# Fitting an antibody to a helical face of Sulfuricurvum cytochrome c

How does an antibody grip a surface where oily and charged side chains sit side by side? This largely helical site on cytochrome c from Sulfuricurvum poses that problem. Covering its nonpolar groups is favorable, but polar groups that lose their water need new partners.

Target sequence: MKKALASLALGVFLAGSLNAAEKADPRLELMKEMRTMMDAMEQIQRGGLYSSGDEMKQGVKKLQGTLKSLESEDVKAILPKDQVYAYKFAQKTAHMLRLYSDDLIASVEAGRMDNALDDYTQLLKQCMSCHIRIRNW

Starting antibody Fv: VH: QVQLQQPGAELVKPGASVKLSCKASGYTLDGITIHWVKQRPGRGLEWIGRIILGDGYTKYNEKFKSKATLTVDKPSSTAYMQLSSLTSEDSAVYYCARLDYIDGYYYLYWGQGTTVTVSS VL: QAVVTQESALTTSPGETVTLTCRSSTGAVTTDHNPNWVQEKPDHLFTGLIGGTSKRLPGVPARFSGSLIGNKAALTITGAQTEDEAIYFCALLYYGALVFGGGTKLTVL

Backbone model:
């Protein structure tokens, strides 16, 4: 089985250096999504500090674009096989990130930056809570 | 099955407060949201606000922000809405609704509603 | 704030196909709005029918379907029955808030 996958991977390796390889290695795909999530969180913070609601909303949309990877079965690929609850916790965390990021857009559109700060704080707490529970921190 | 238990009726005096309950039955997920909705004849449905059951984080319709206070008792899986300074305009049916998020889709499950009557 | 608009009333006959629509003042209704359809029968009995645009809730008869048609969400009843006489609300999700349409009164004669 592993050797048959290696034979198929030779063809995928040559062509998959493009975008199909992102699907063939879920761990690399998830790490790319985590970098995008970091960029998104930094963009939201920059938007807030520079008084740019548009920049904050752009950062939220970038964050929301990454949540499918956390909600998918692919997150199992980076966890030990005996930690099925950790995978489900990551999926719940992705849902919470969606809820708080929707709140953040609504706060920005309402001109309520105090509420937007609270929403951002919840986003950050969810990121840290997931890392504490999934990684051996 | 998803069920939300609400008391059927509350009779209250003007100027008083009332606290409406909404008990979610079965196991609940931390990401479940409880929404509150007001229905008056001829006025349609008005969204009051929502609370996240797992951590009590709230969001309100600005129209109701000075009228309603949403809380949760996580151990009992019970959401509460307190209505303050009651007037006849607050006489209505108040629903709680559970918004489930399953595989990227939101589904609404409704309680049976509590009829609040404000009379002197 | 967004306004969600539905037909105020529709009349159909048993066995006919009828489609109810749900329009947003902010533009096209998309799957991101997660359209939900709710049935209200007499005595304020609310029953969820459709979530996430097109997904039937458990126990909902197969004659009820949800879709996007043009810029609107749609509830289609294929082969309407007399028991389908009710008020139907759509609910759209806007960044964590629910916005309801005014409801469509469906009469089945």

All structures and binding outcomes here come from computer prediction, and none is measured in an assay. Numbering runs sequentially along each chain. H: and L: mark the antibody's heavy and light chains, and unprefixed residues belong to the target. Each trial modifies the template, the best design so far.

## The aromatic contacts and their neighbors

Trial 1 pairs H:L29F with H:Y57F. H:Leu29 has no steady target contact, while H:Tyr57 rests against Tyr100 and Gln122 and hydrogen-bonds to Asp119, including its backbone. Does the pair leave the target more firmly bound in the model?

Result: No, less firmly, and the variant has no reliable pose. Losing the tyrosine hydroxyl may cost the bonds to Asp119, although H:Phe29 could also disturb its loop.

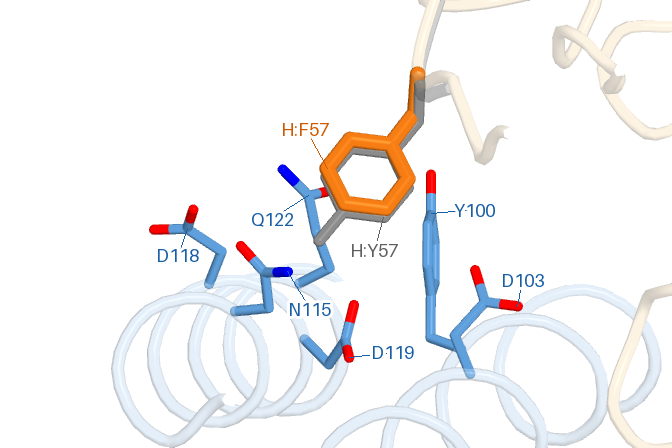
H:Y57F near Tyr100, Asp119 and Gln122, with the old side chain gray, the new one orange and target residues blue. Each close-up shows one of several predicted models, with close polar atoms joined by dashes; the text follows the consensus of the predictions, so the two can differ.

Trial 2 combines H:K59G, H:Y101K and L:Y95W. H:Lys59 forms a salt bridge with Asp103. H:Tyr101 contacts His95 and hydrogen-bonds to Glu71 and Arg98, and L:Tyr95 lies against Asp102 and Ile105. Would you class the set as affinity-enhancing, affinity-reducing or neutral?

Result: Affinity-reducing, by prediction. The model cannot place the antibody confidently, and with three contacts altered, no single substitution can be blamed.

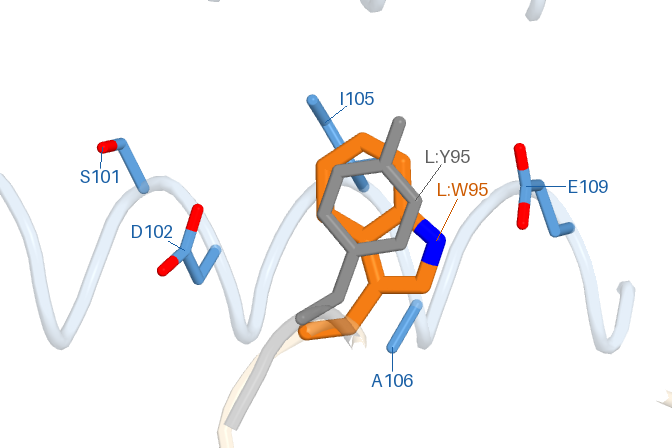
L:Y95W overlaid on the template's pose near Asp102 and Ile105.

Trial 3 makes H:I52R in CDR-H2, where isoleucine covers Met96, Leu99 and Tyr100, and H:Y57Q at the Asp119 contact. Is affinity expected to increase?

Result: No, a decrease is expected, and the binding mode becomes uncertain. Arginine brings charge to a hydrophobic patch and glutamine lacks the ring that lies on Tyr100, so either could be responsible.

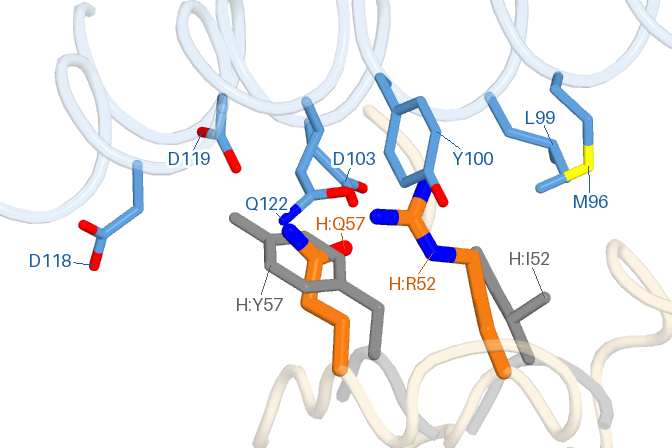
H:I52R and H:Y57Q overlaid on the template's pose near Met96, Leu99, Tyr100 and Asp119.

Trial 4 makes H:Y101P and H:Y106N. Both CDR-H3 tyrosines touch His95, and H:Tyr101 also reaches Glu71 and Arg98. Is predicted binding better, worse or the same?

Result: Worse, with no trustworthy pose. Removing both rings probably uncovers His95, and proline may also reshape the loop.

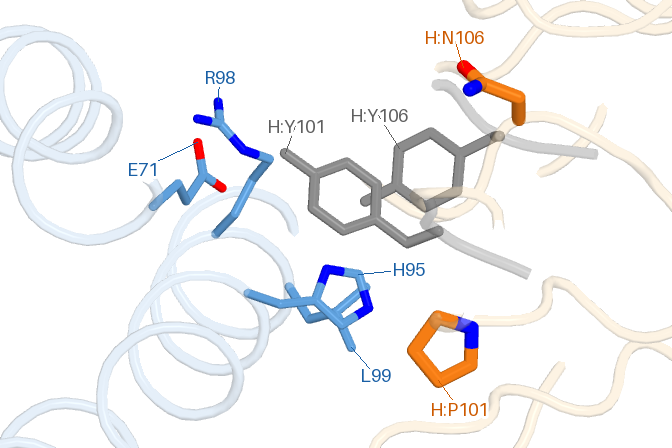
H:Y101P and H:Y106N overlaid on the template's pose near Glu71, His95 and Arg98.

Trial 5 tries H:Y101H beside Glu71, His95 and Arg98, with L:Y95V at the contact with Asp102 and Ile105. Do you think the modelled grip is firmer than the template's?

Result: No, it is looser, and the placement is unresolved. Both replacements are shorter than tyrosine and may fall short of its partners.

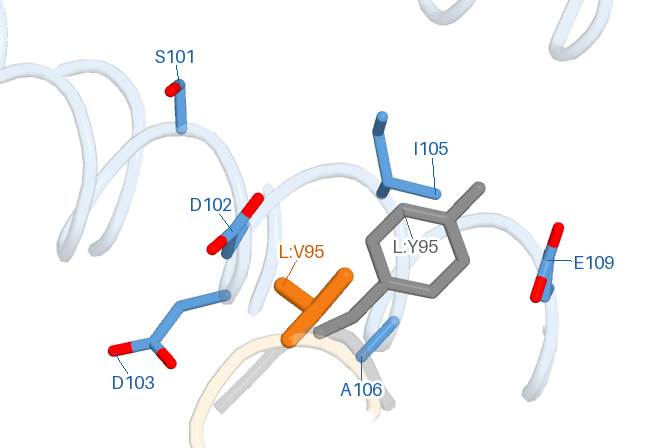
L:Y95V overlaid on the template's pose near Asp102 and Ile105.

## Around Asp103

Trial 6 makes only H:R50K, at the CDR-H2 arginine that forms a salt bridge with Asp103. Does this enhance affinity, reduce it or leave it alone?

Result: Predicted affinity falls, and no dependable pose emerges. Positive charge alone seems insufficient. Arginine's longer reach and flat guanidinium group, which can donate paired hydrogen bonds, probably suit this carboxylate better.

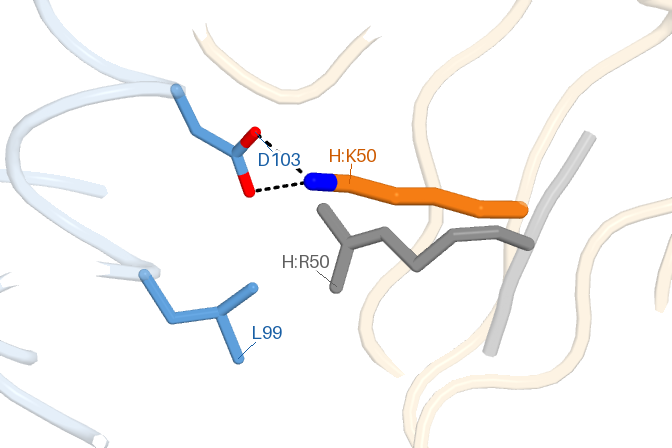
H:R50K near Leu99 and Asp103.

Trial 7 makes L:G96N in CDR-L3, where glycine only grazes Asp102. Should we expect higher affinity?

Result: Yes, a large increase is expected, and this variant becomes the template. L:Asn96 lies against Leu99 and hydrogen-bonds to both its backbone and Asp103. The small amide probably fills unused space while satisfying the polar groups it covers.

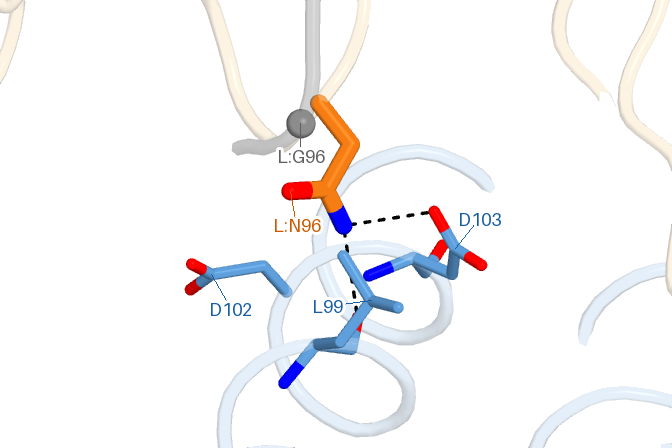
L:G96N near Leu99, Asp102 and Asp103.

## The hydrophobic patch and its rim

Trial 8 combines H:G31N, H:I52F and H:Y57L. In the new template, H:Gly31 brushes His95 and Met96, while H:Ile52 covers Met96, Leu99 and Tyr100. H:Tyr57 keeps its earlier contacts and also touches Asp118. Does the variant bind better, worse or the same?

Result: Far worse, the model predicts, without settling on a pose. Phenylalanine may crowd the patch, and leucine's side chain cannot hydrogen-bond to Asp119, but the effects are not separable.

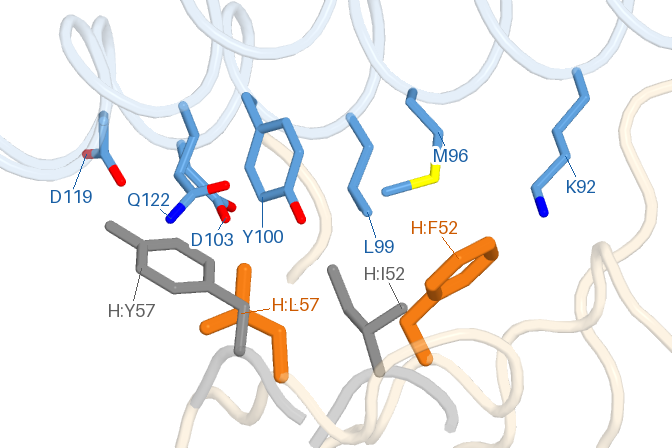
H:I52F and H:Y57L near Met96, Leu99, Tyr100 and Asp119.

Trial 9 makes L:Y95T alone. This tyrosine now lies across Asp102, Ile105 and Ala106. Is the target held more firmly?

Result: No, much less firmly in the prediction, and the geometry is uncertain. Threonine retains a hydroxyl, so the loss suggests that the ring's broad contact with the helix is what matters.

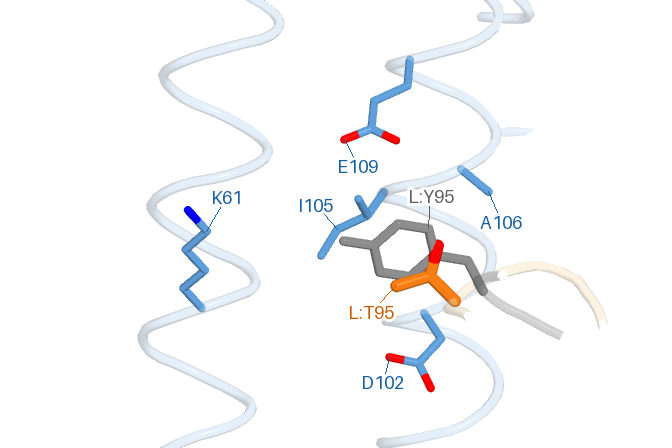
L:Y95T near Asp102, Ile105 and Ala106.

Trial 10 makes H:D55G, replacing a CDR-H2 aspartate that hydrogen-bonds to Tyr100. How would you categorize it: enhancing, reducing or neutral?

Result: About neutral for predicted affinity, so the template stays. H:Gly55 makes no lasting target contact. The lost bond apparently contributes little, perhaps because water can replace it.

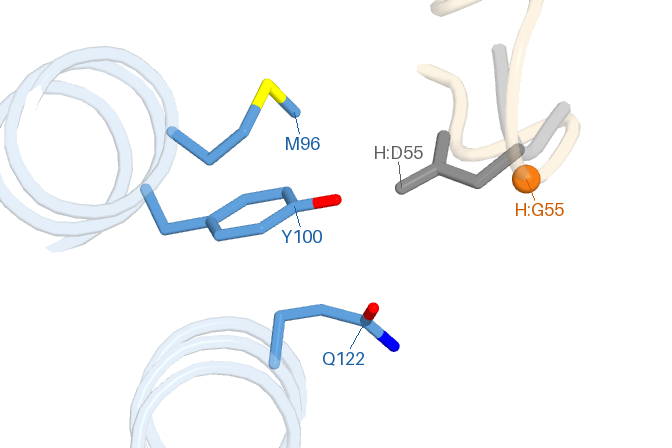
H:D55G near Met96, Tyr100 and Gln122.

Trial 11 combines H:G31R, H:I52A and H:K59P. H:Gly31 skims His95 and Met96, and H:Ile52 sits on the hydrophobic patch. H:Lys59 now touches Asp103, hydrogen-bonds to Ser107 and forms a salt bridge with Asp119. Is a gain in affinity expected?

Result: No, a large drop is expected, with no convincing pose. Alanine could leave the patch uncovered, proline could distort the backbone, and arginine adds positive charge near Lys92.

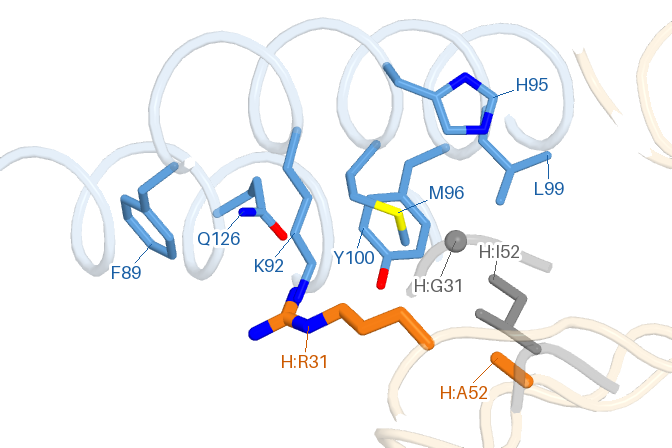
H:G31R and H:I52A overlaid on the template's pose near Lys92, His95, Met96 and Leu99.

Trial 12 makes H:R50A, H:D55L and H:Y57M, at residues that bond to Asp103, Tyr100 and Asp119, respectively. Is this better than the template, worse or the same?

Result: Far worse in predicted binding, and the model cannot position it reliably. Trials 6 and 10 make the lost arginine a likelier cause than the lost aspartate, though the new leucine and methionine may contribute.

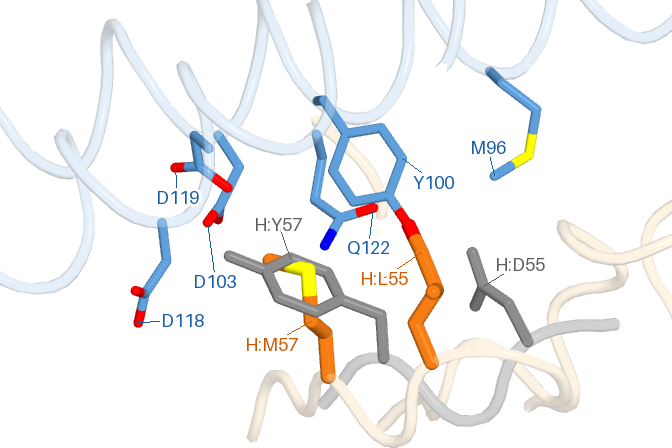
H:D55L and H:Y57M near Tyr100, Asp119 and Gln122.

Trial 13 combines H:D30G, H:Y57W and L:Y95R. H:Asp30 forms a salt bridge with Lys92, H:Tyr57 bonds to Asp119, and L:Tyr95 covers Asp102, Ile105 and Ala106. Might this set tighten the hold?

Result: No, the computed hold is much weaker and the pose unclear. A salt-bridge partner and two tyrosines go at once, and their large replacements may fit poorly.

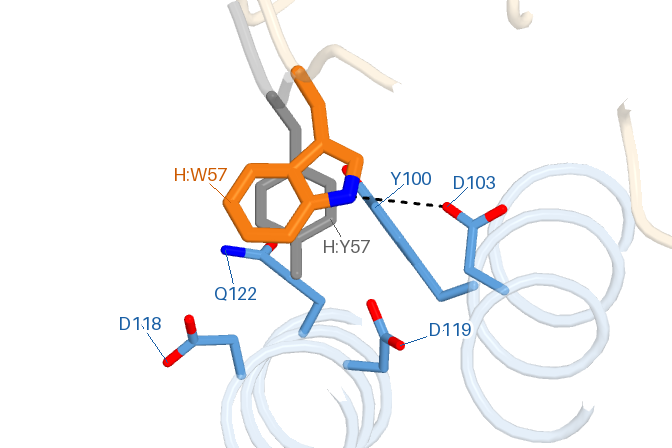
H:Y57W near Tyr100, Asp119 and Gln122.

## CDR-H1 and the edge of CDR-H2

Trial 14 makes H:T28I and H:I32S, at CDR-H1 positions with no steady target contact. Is the pair enhancing, reducing or neutral?

Result: It enhances predicted affinity, and both substitutions enter the template. Neither new residue makes steady contact either, so contacts do not explain the gain. A change in loop shape is one possibility.

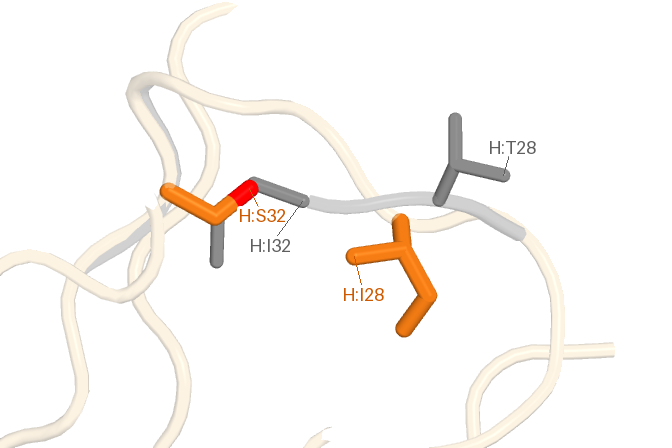
H:T28I and H:I32S, with no target residue close enough to be drawn.

Trial 15 combines H:G31M, H:I34M and H:K59Y. H:Gly31 lightly touches His95, Met96 and Leu99, H:Ile34 has no steady contact, and H:Lys59 engages Asp103, Ser107 and Asp119. Is affinity expected to rise?

Result: Yes, a rise is expected, and all three are carried forward. H:Met31 rests on His95, while H:Met34 makes no steady contact. H:Tyr59 lies against Asp103 and Ala106 and hydrogen-bonds to the Ala106 backbone.

Elsewhere, H:Thr33 gains contact with Leu99 and L:Asn96 packs against Asp103. H:Tyr57 leaves Asp118, and L:Asn96 loses its bond to the Leu99 backbone. Added packing may outweigh the lost polar contacts, but no substitution can be credited alone.

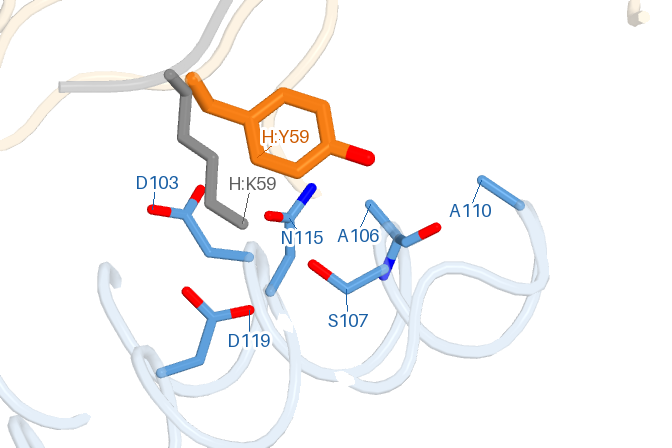
H:K59Y near Asp103, Ala106, Ser107 and Asp119.

## The whole interface

The best design overall carries L:G96N, H:T28I, H:I32S, H:G31M, H:I34M and H:K59Y. It is predicted to bind far better than the starting antibody, with a confidently modelled interface.

Final sequence: VH: QVQLQQPGAELVKPGASVKLSCKASGYILDMSTMHWVKQRPGRGLEWIGRIILGDGYTYYNEKFKSKATLTVDKPSSTAYMQLSSLTSEDSAVYYCARLDYIDGYYYLYWGQGTTVTVSS VL: QAVVTQESALTTSPGETVTLTCRSSTGAVTTDHNPNWVQEKPDHLFTGLIGGTSKRLPGVPARFSGSLIGNKAALTITGAQTEDEAIYFCALLYYNALVFGGGTKLTVL

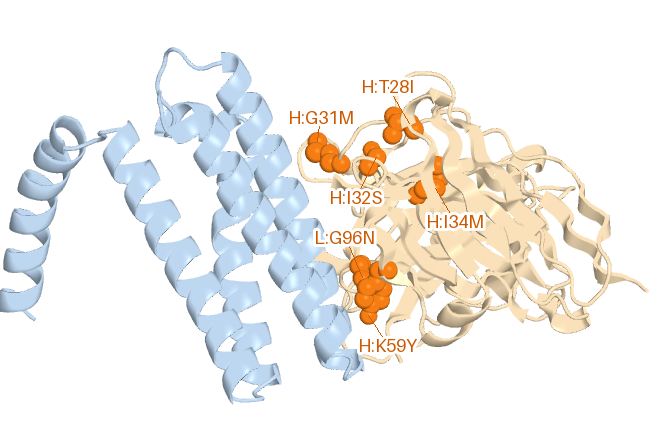
The final complex, with the target pale blue, the antibody pale orange and side chains that differ from the start as orange spheres.

What does this target want? The predictions most clearly favor arginine at H:50 and asparagine at L:96, both bonding to Asp103, and tyrosine at L:95 against Asp102 and Ile105. Single substitutions support each choice.

With less certainty, since the evidence comes from combined substitutions, they favor isoleucine at H:52 over Met96, Leu99 and Tyr100, tyrosine at H:57 for Asp119, and tyrosines at H:101 and H:106 around His95. The favored design also has aspartate at H:30 facing Lys92, methionine at H:31 on His95, and tyrosine at H:59 reaching Ala106. The aspartate at H:55 appears dispensable.

The predictions argue for keeping the contact tyrosines intact, avoiding a charged or resized residue on the hydrophobic patch, and not treating lysine as a stand-in for arginine at H:50.